A lysine on a β-strand, its long side chain ending in a positive charge, marked the site an antibody Fv was modelled to recognize on a T9SS type A sorting domain-containing protein from Coprobacter. All structures and binding effects described here were computed, and none was measured.

Target: MRIFSRDHRIVVIAENPVRLDIYNVDGKLVHSGQNIFGRNEVSVPTGNYVVKVTGENGKNFSLKITVS

Starting Fv: VH: EVQLVESGAEVKKPGASVKVSCKASGYTFTSYDIHWVRQAPGQRLEWMGWIDPNSGEAKYSQKFQDRVTITRDTSASTAYMELSSLRSEDTAIYYCARDLSEDDDDEEPIFWGFFGYWGQGTLVTVSS VL: QSALTQPASVSGSPGQSITISCTGTSSDVGSFLFLSWFQQHPGKAPKLMLYDESQRPSGVSSRFSGSKSGNTASLTISGLQAEDEADYYCSSFLSMDNFVFGGGTKLTVL

Structure prediction before any mutation:
């Protein structure tokens, strides 16, 4: 799986279906998606975000992504 | 092996400033945020702020934002926390911490907000 | 820092299971983002025992488990051992500039 920012978007490339939750700097959920697979792009304002990924295998992880 | 080695203990007078260093090794310094957490004697842990060592951007706890400055020197793989206008209640152990990573799964390398690695702590004593 | 409440102390005998609770108690109720548990022995830095409620870092014994129901998280230690005697803290962040720790729980092994 690859997660990065490009062109004012958070890009998620998932090889297996995942749940995607994106939180802004204030801890508010600004995007939520189920069964995310393949290339997905989420347009968000410039800023810092926490991206939480929940996989089918039960593994969870979180990344700080800076969108500029 | 990830290591965070902090500077030595300090004794300060009220009104002074202290700058604690946190030297990182065993990983790419700019890839992981560094958090600062303190603990007064017999008290709970208290988060002070973090720095993104790649950009130099820092965020601070509301309690400390007027007195704390967090910086880094990427060429030295070192983060710094400076606390000014010291009071006796600032007597505490000051820790640096890094986000958790799991090395045996490259697909999931970072767990932001989960303090997986800690420095040994720096005792700062503020005596009046 | 009023957001997470823990019991001041718990105790158990070797071989028993014990549970330590962590309850959100402020306007931050329902915002248990990214809950962690730490163990701290006297004079030592905290050690991350669980992250994201129930996940164990590499090297942490399976005797440590976690769960969350509503606004209360639980750390359970099974097969209690003398070296488990320590302080335990829950932690969460509510936003990217607001991390909170519980008041801590002293575990005594009798």
């Amino acid at each position: 799986m690859r997660i990065f920012s490009r062109d004012h978007r958070i890009v998620v490339i998932a090889e297996n279906p995942v749940r995607l939750d994106i939180y802004n700097v204030d801890g508010k959920l600004v995007h939520s998606g189920q069964n995310i697979f393949g290339r997905n792009e989420v347009s968000v304002p410039t800023g810092n975000y926490v991206v939480k990924v929940t996989g089918e295998n039960g593994k969870n992880f979180s990344l700080k992504i800076t969108v500029s | 092996e990830v290591q965070l080695v902090e500077s030595g203990a300090e004794v300060k007078k009220p009104g002074a400033s202290v700058k604690v260093s946190c030297k990182a090794s065993g990983y790419t310094f700019t890839s992981y945020d560094i958090h600062w957490v303190r603990q007064a004697p017999g008290q709970r842990l208290e988060w002070m702020g973090w720095i993104d060592p790649n950009s130099g951007e820092a965020k601070y706890s509301q309690k400390f934002q007027d007195r704390v400055t967090i910086t880094r020197d990427t060429s030295a793989s070192t983060a710094y926390m400076e606390l000014s206008s010291l009071r006796s209640e600032d007597t505490a152990i000051y820790y640096c911490a890094r986000d958790l990573s799991e090395d045996d799964d490259d697909e999931e390398p970072i767990f932001w907000g989960f303090f997986g690695y800690w420095g040994q702590g720096t005792l700062v004593t503020v005596s009046s | 820092q009023s957001a997470l409440t823990q019991p001041a102390s718990v105790s158990g005998s070797p071989g028993q299971s014990i549970t330590i609770s962590c309850t959100g108690t402020s306007s931050d109720v329902g915002s248990f983002l990214f809950l962690s548990w730490f163990q701290q022995h006297p004079g030592k830095a905290p050690k991350l025992m669980l992250y994201d409620e129930s996940q164990r870092p590499s090297g942490v014994s399976s005797r440590f488990s976690g769960s969350k129901s509503g606004n209360t998280a639980s750390l359970t230690i099974s097969g209690l051992q003398a070296e488990d005697e320590a302080d335990y803290y829950c932690s969460s962040f509510l936003s990217m500039d607001n991390f909170v720790f519980g008041g801590g729980t002293k575990l005594t092994v009798l």

Numbering runs sequentially along each chain. Antibody residues are labelled VH or VL, and unlabelled residues belong to the target. The lysine, K64, formed salt bridges with VH D33 and VH D52 and lay against VH W50. CDR-H3 ran beside the strand from N60 to K64, while VL covered V50 and the loop from V25 to G27. Each variant was compared with its parent, the best design up to that point.

The first variant combined VH F111W, VL Q55L and VL S95Y. In the parent, VH F111 rested on N60 and F61, VL Q55 grazed G58 and N60, and VL S95 lay against D26. Predicted affinity fell sharply, and no reliable complex emerged. The larger aromatic side chains may have crowded the interface.

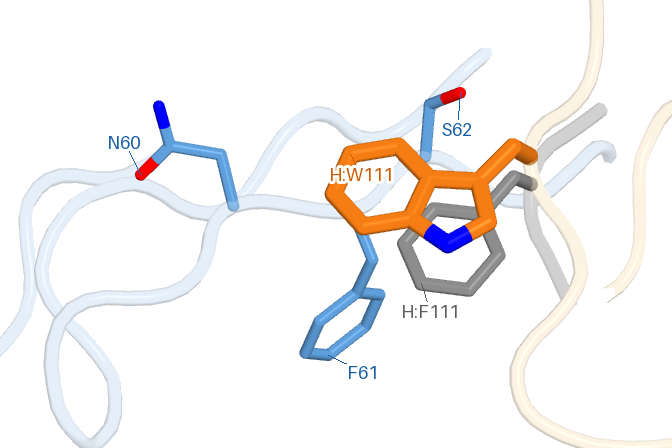
VH F111W near target N60, F61 and S62, with the old side chain gray, the new one orange and target residues blue. Only one of the repeated predictions is pictured each time, with dashes for its possible hydrogen bonds; the text counts only contacts that most of the models share.

VH D33T and VH D52N neutralized both aspartates paired with K64, while VL Y51S changed a framework residue with no lasting target contact. This variant was a far poorer predicted binder and could not be placed with confidence. Threonine and asparagine can form hydrogen bonds but cannot balance a lysine's charge, which probably contributed.

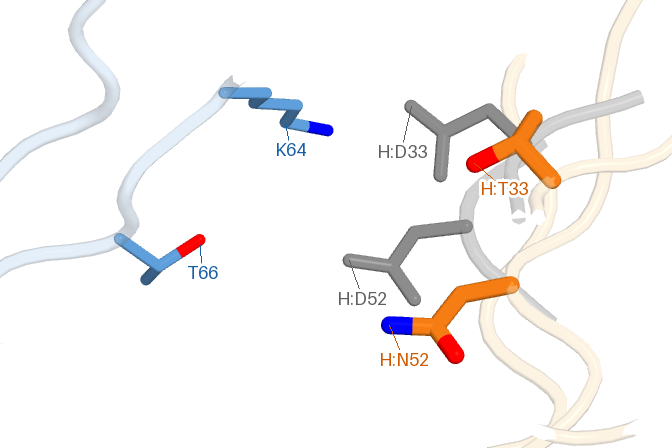
VH D52N and VH D33T beside target K64 and T66.

Next came VH E107I, VH I110V and VL F34T. VH E107 had no regular partner, VH I110 touched L63, and VL F34 in CDR-L1 covered Y23, V50 and K52. The mutations were predicted to weaken binding. VL T34 lost these contacts, VH V110 only skimmed F61 to L63, and VH I107 brushed M1. The smaller side chains at VL 34 and VH 110 probably left nonpolar surface uncovered.

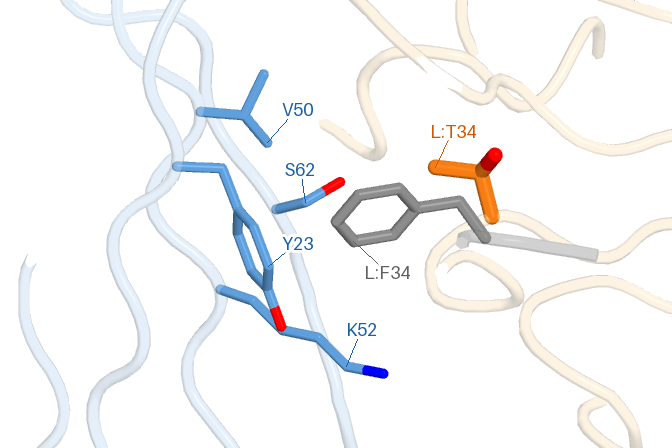
VL F34T with target Y23, V50, K52 and S62.

VH W50H and VH E57N altered the CDR-H2 residues that lay against K64 and hydrogen-bonded to N48, respectively. They were joined by VL D52N, at an aspartate that paired with K52 and hydrogen-bonded to N60. Predicted affinity dropped steeply. Both new VH residues lost contact, and CDR-H3 no longer packed against L63. VL N52 hydrogen-bonded to K52 and N60 but could not form a salt bridge. These losses likely added up.

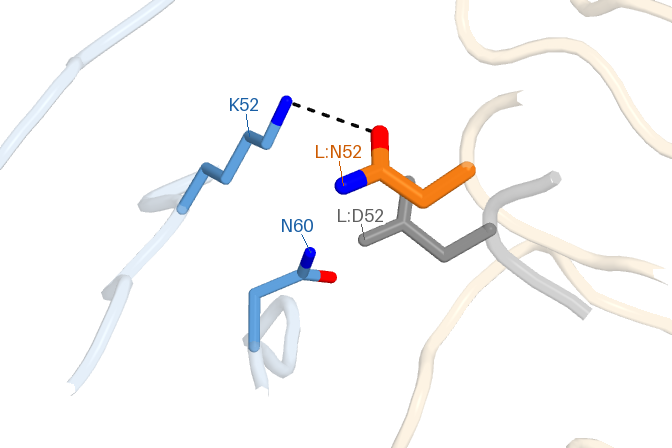
VL D52N facing target K52 and N60.

Another variant carried VH W112F with VL Q55E, VL P57H and VL M96L. VH W112 contacted V50, L63 and K64 and hydrogen-bonded to the backbone of S62. VL M96 bonded backbone to backbone with V25 and nestled among V25, N48, Y49, V50 and K64. VL Q55 was marginal, and VL P57 stood clear. The combination was predicted to impair binding severely, leaving no dependable pose. Reshaping two central side chains together may have spoiled the fit.

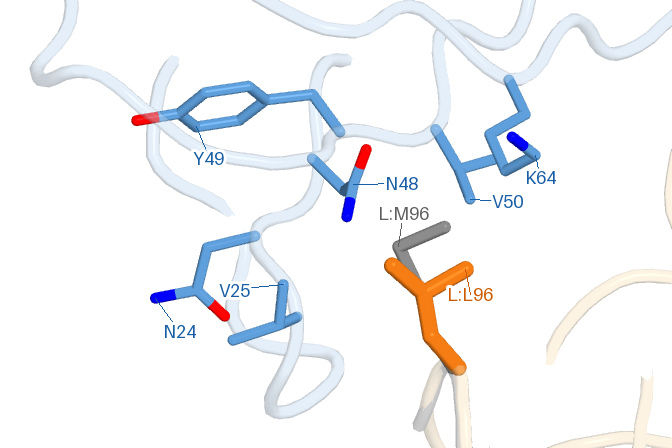
VL M96L among target N24, V25, N48, Y49, V50 and K64.

VL M96I changed that methionine again, this time with VH D52N at one of the partners of K64 and VH E107D away from the interface. The result was a poorer predicted binder. VL I96 kept the backbone bond to V25 but no longer reached Y49, and VH N52 barely met K64. Both the lost salt bridge and the shorter, branched side chain were plausible causes.

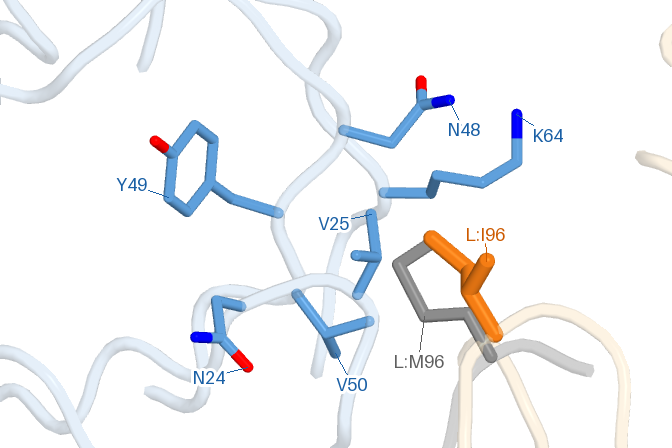
VL M96I surrounded by target N24, V25, N48, Y49, V50 and K64.

VH P109S and VH I110T were combined with VL Q55F and VL L94V. VH P109 had no steady contact and VH I110 leaned on L63. VL Q55 brushed G58 and N60, as VL L94 did D26 and G27. Predicted affinity rose, and this variant became the parent. VH S109 met F61, while VH T110 kept L63 and added a backbone hydrogen bond to S62. VL F55 settled against G58 and K59, and VL V94 stayed marginal. Elsewhere, VH D104 paired with K59 and VL F93 reached G27, although VL F34 left K52. Removing the proline may have let CDR-H3 align better with the target strand.

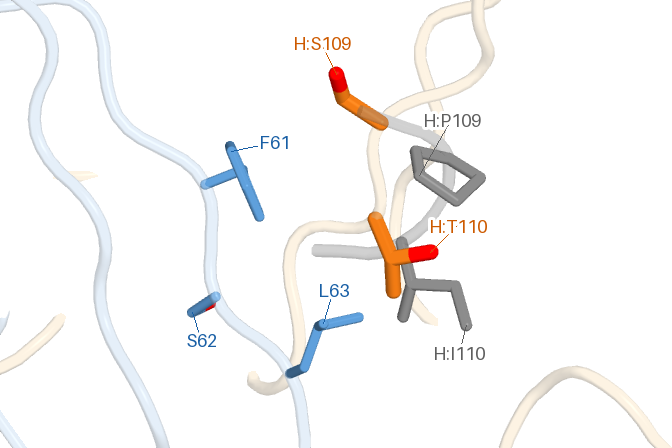
VH I110T and VH P109S alongside target F61, S62 and L63.

VL L33I, VL Y51S and VL F55N followed. The leucine had touched Y23, the tyrosine had grazed N60, and the phenylalanine had covered G58 and K59. Together the mutations were predicted to weaken binding greatly. VL I33 still met Y23, VL S51 lost contact, and VL N55 only brushed N60. These modest changes did not explain so large a fall, but the framework tyrosine may have supported neighboring loops.

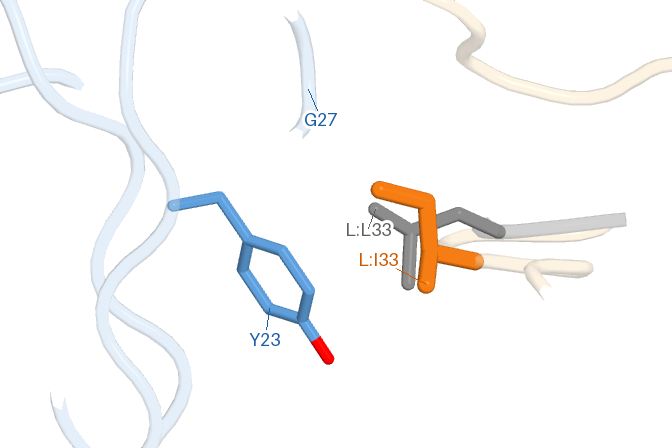
VL L33I next to target Y23 and G27.

VH W112Q and VL M96I changed the two residues lying between V50 and K64. They came with VH F114S, at the edge of S62, and VL L33Y, against Y23. This was a much poorer predicted binder, with no credible pose. Glutamine lacks the broad nonpolar face of tryptophan, a likely handicap here, although its effect was not isolated.

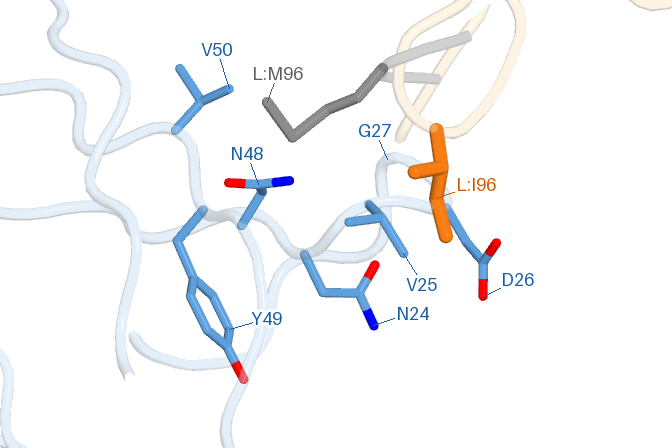
VL M96I, overlaid on the parent's pose, with target N24 to G27 and N48 to V50.

VH E57D shortened the hydrogen-bond partner of N48, and VL F34Y added a hydroxyl to the ring on V50. VL Y51F removed a hydroxyl near N60, and VL S95G removed the side chain against D26. Predicted affinity fell markedly, and the model found no convincing complex. Even conservative substitutions can upset reach or fit, but without a pose the cause remained unclear.

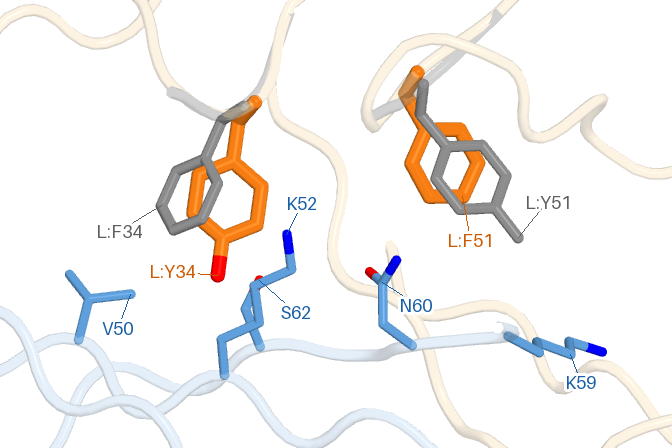
VL F34Y and VL Y51F, overlaid on the parent's pose, with target V50, K52, K59, N60 and S62.

The next set was VH E108Y, VH F111N and VL F32L. Only VH F111 had held steady contacts, with N60 and F61. These mutations were predicted to strengthen binding and were carried forward. VH Y108 spread over M1, R2, I3, F61 and L63 and hydrogen-bonded to the backbone of I3. VH N111 retained F61, VL L32 stayed clear, and VL F55 reached N60, while VH S109 left F61. The tyrosine was the likeliest contributor, since its ring could cover a largely nonpolar patch that the glutamate had not used.

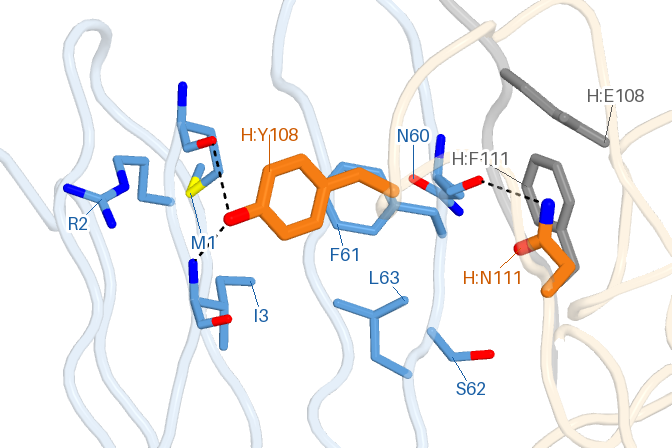
VH E108Y and VH F111N with target M1 to I3 and N60 to L63, the parent being overlaid on the variant's pose.

VH E107P, VH F114Q and VL D97T all lay at the periphery. The glutamate had skimmed L63, the phenylalanine had skimmed S62, and the aspartate had no regular partner. The variant was a better predicted binder and became the parent. VH P107 still skimmed L63, VH Q114 lost contact, VL T97 brushed V25, and VL F34 left V50. The contacts did not account for the gain, though proline may have stiffened the long CDR-H3.

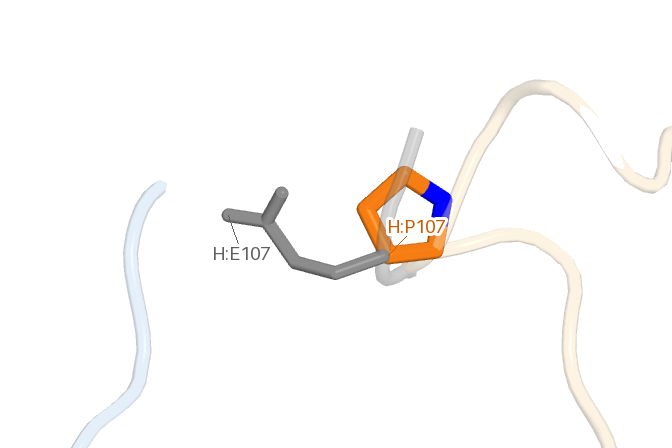
VH E107P, with no target residue near enough to be drawn.

VH T110L replaced the residue bonded to the S62 backbone and resting on L63. With it came VL F55T, at the contact with G58 and N60, and VL S95G, beside D26. Predicted affinity was essentially unchanged, and the parent was kept. VH L110 preserved both interactions, showing that the backbone bond did not require threonine. VL T55 lost contact and VL G95 only grazed V25 to G27, suggesting that the old side chains had contributed little or that their loss was offset.

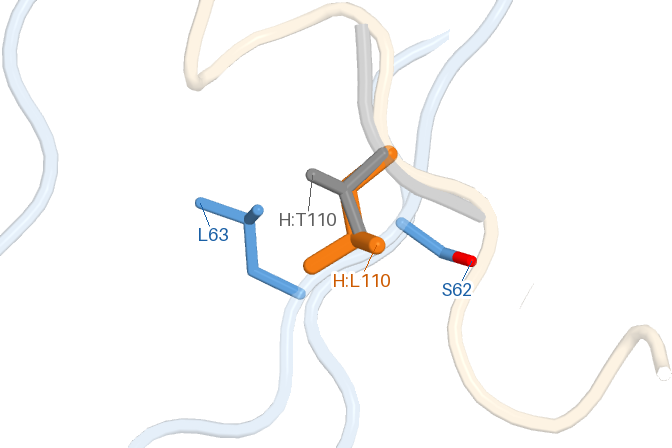
VH T110L against target S62 and L63.

VH N111M, VH W112K, VL V94H and VL S95Y were then combined. VH N111 lightly touched N60 to S62, and VH W112 spanned V50, L63 and K64. VL V94 grazed D26 and G27, and VL S95 lay on D26. The mutations were predicted to impair binding drastically, and no trustworthy pose remained. A lysine beside V50 and the positive K64 was probably unfavorable, and tyrosine at VL 95 may again have been too bulky.

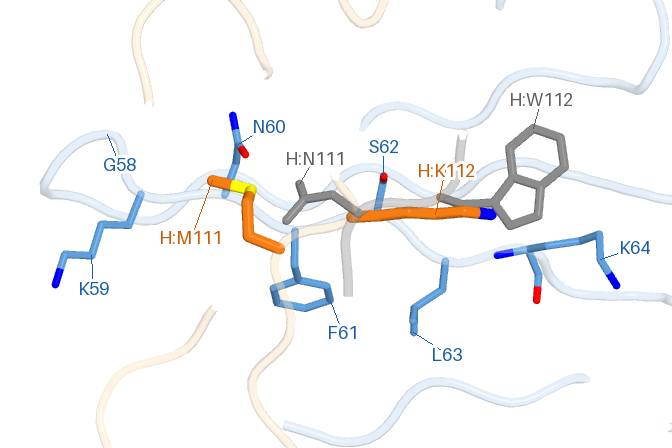
VH W112K and VH N111M, overlaid on the parent's pose, with target G58 to K64.

Within CDR-H3, VH P107D, VH Y108E and VH T110I were made alongside VH W112F. The proline had skimmed L63, the tyrosine had covered the patch around I3 and F61, and the threonine and tryptophan had bonded to S62 and touched L63. Predicted affinity fell. VH E108 made no lasting contact, and VH D107 merely brushed M1. VH I110 and VH F112 kept their bonds to S62, but neither packed against L63. Exposing this nonpolar surface probably outweighed the preserved backbone pairing.

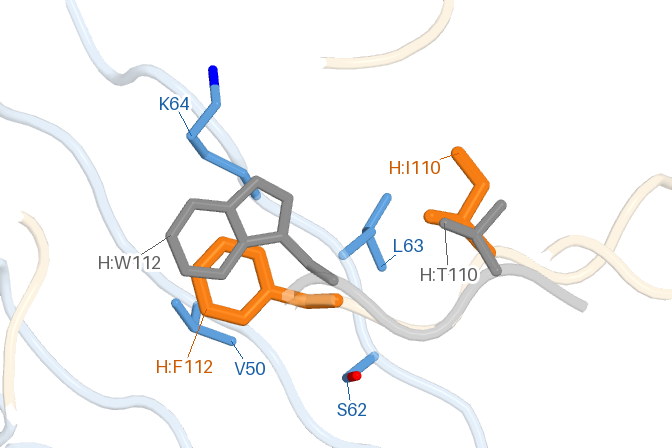
VH W112F and VH T110I with target V50, S62, L63 and K64.

VH W112F was also tried with VH D33V, at a salt bridge to K64, and VL S95K, beside D26. This variant was a poorer predicted binder. VH F112 again kept V50, S62 and K64 but missed L63. VH V33 scarcely touched K64, and VL K95 lay on D26 without forming a salt bridge. VH Y108 left F61 and VL M96 left K64. New salt bridges from VH E57 to K64 and VH E102 to K59 apparently did not compensate.

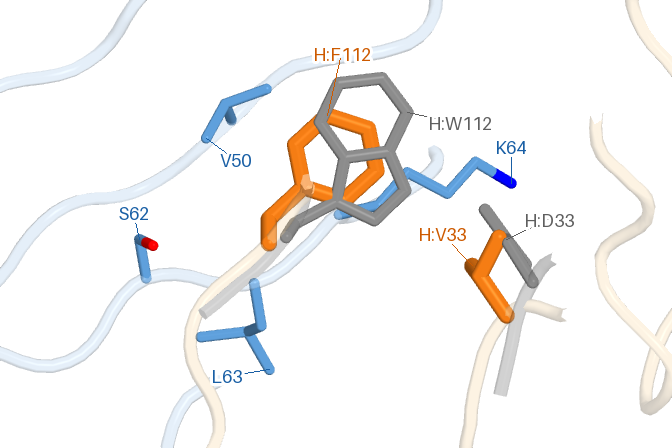
VH W112F and VH D33V near target V50, S62, L63 and K64.

The best design overall was the last parent, a far better predicted binder than the starting Fv, with a confidently modelled interface. Its VH carried E107P, E108Y, P109S, I110T, F111N and F114Q, and its VL carried F32L, Q55F, L94V and D97T.

Final Fv: VH: EVQLVESGAEVKKPGASVKVSCKASGYTFTSYDIHWVRQAPGQRLEWMGWIDPNSGEAKYSQKFQDRVTITRDTSASTAYMELSSLRSEDTAIYYCARDLSEDDDDPYSTNWGQFGYWGQGTLVTVSS VL: QSALTQPASVSGSPGQSITISCTGTSSDVGSLLFLSWFQQHPGKAPKLMLYDESFRPSGVSSRFSGSKSGNTASLTISGLQAEDEADYYCSSFVSMTNFVFGGGTKLTVL

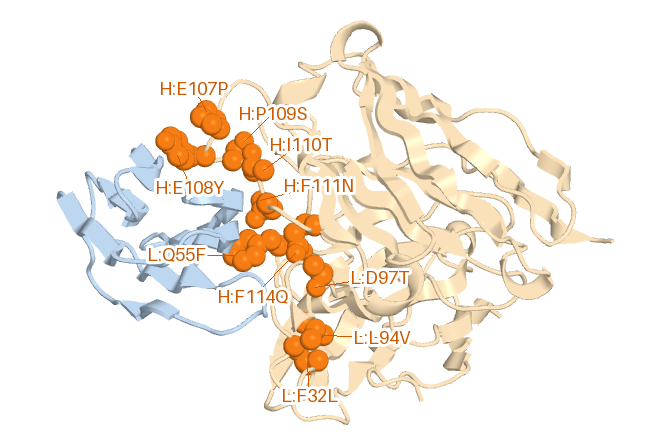
The final complex, with the target pale blue, the Fv pale orange and side chains that differ from the start as orange spheres.

Because mutations always came in groups, the preference at any one position remained an inference. The predictions favored acidic partners for the target's lysines, with VH D33 and VH D52 at K64 and VL D52 at K52, supported by VH W50 against K64 and VH E57 at N48. They favored large nonpolar side chains at the center, with VH W112 across V50, L63 and K64, unbranched VL M96 reaching Y49, and VL F34 by Y23. CDR-H3 did best with its backbone paired to S62, through threonine or leucine at VH 110, and with VH Y108 covering the patch around I3 and F61. The changes to avoid, on these predictions, were neutralizing the aspartates, shrinking VH W112 or making it polar, shortening VL M96, replacing VL Y51 with serine, and placing a bulky ring at VL 95.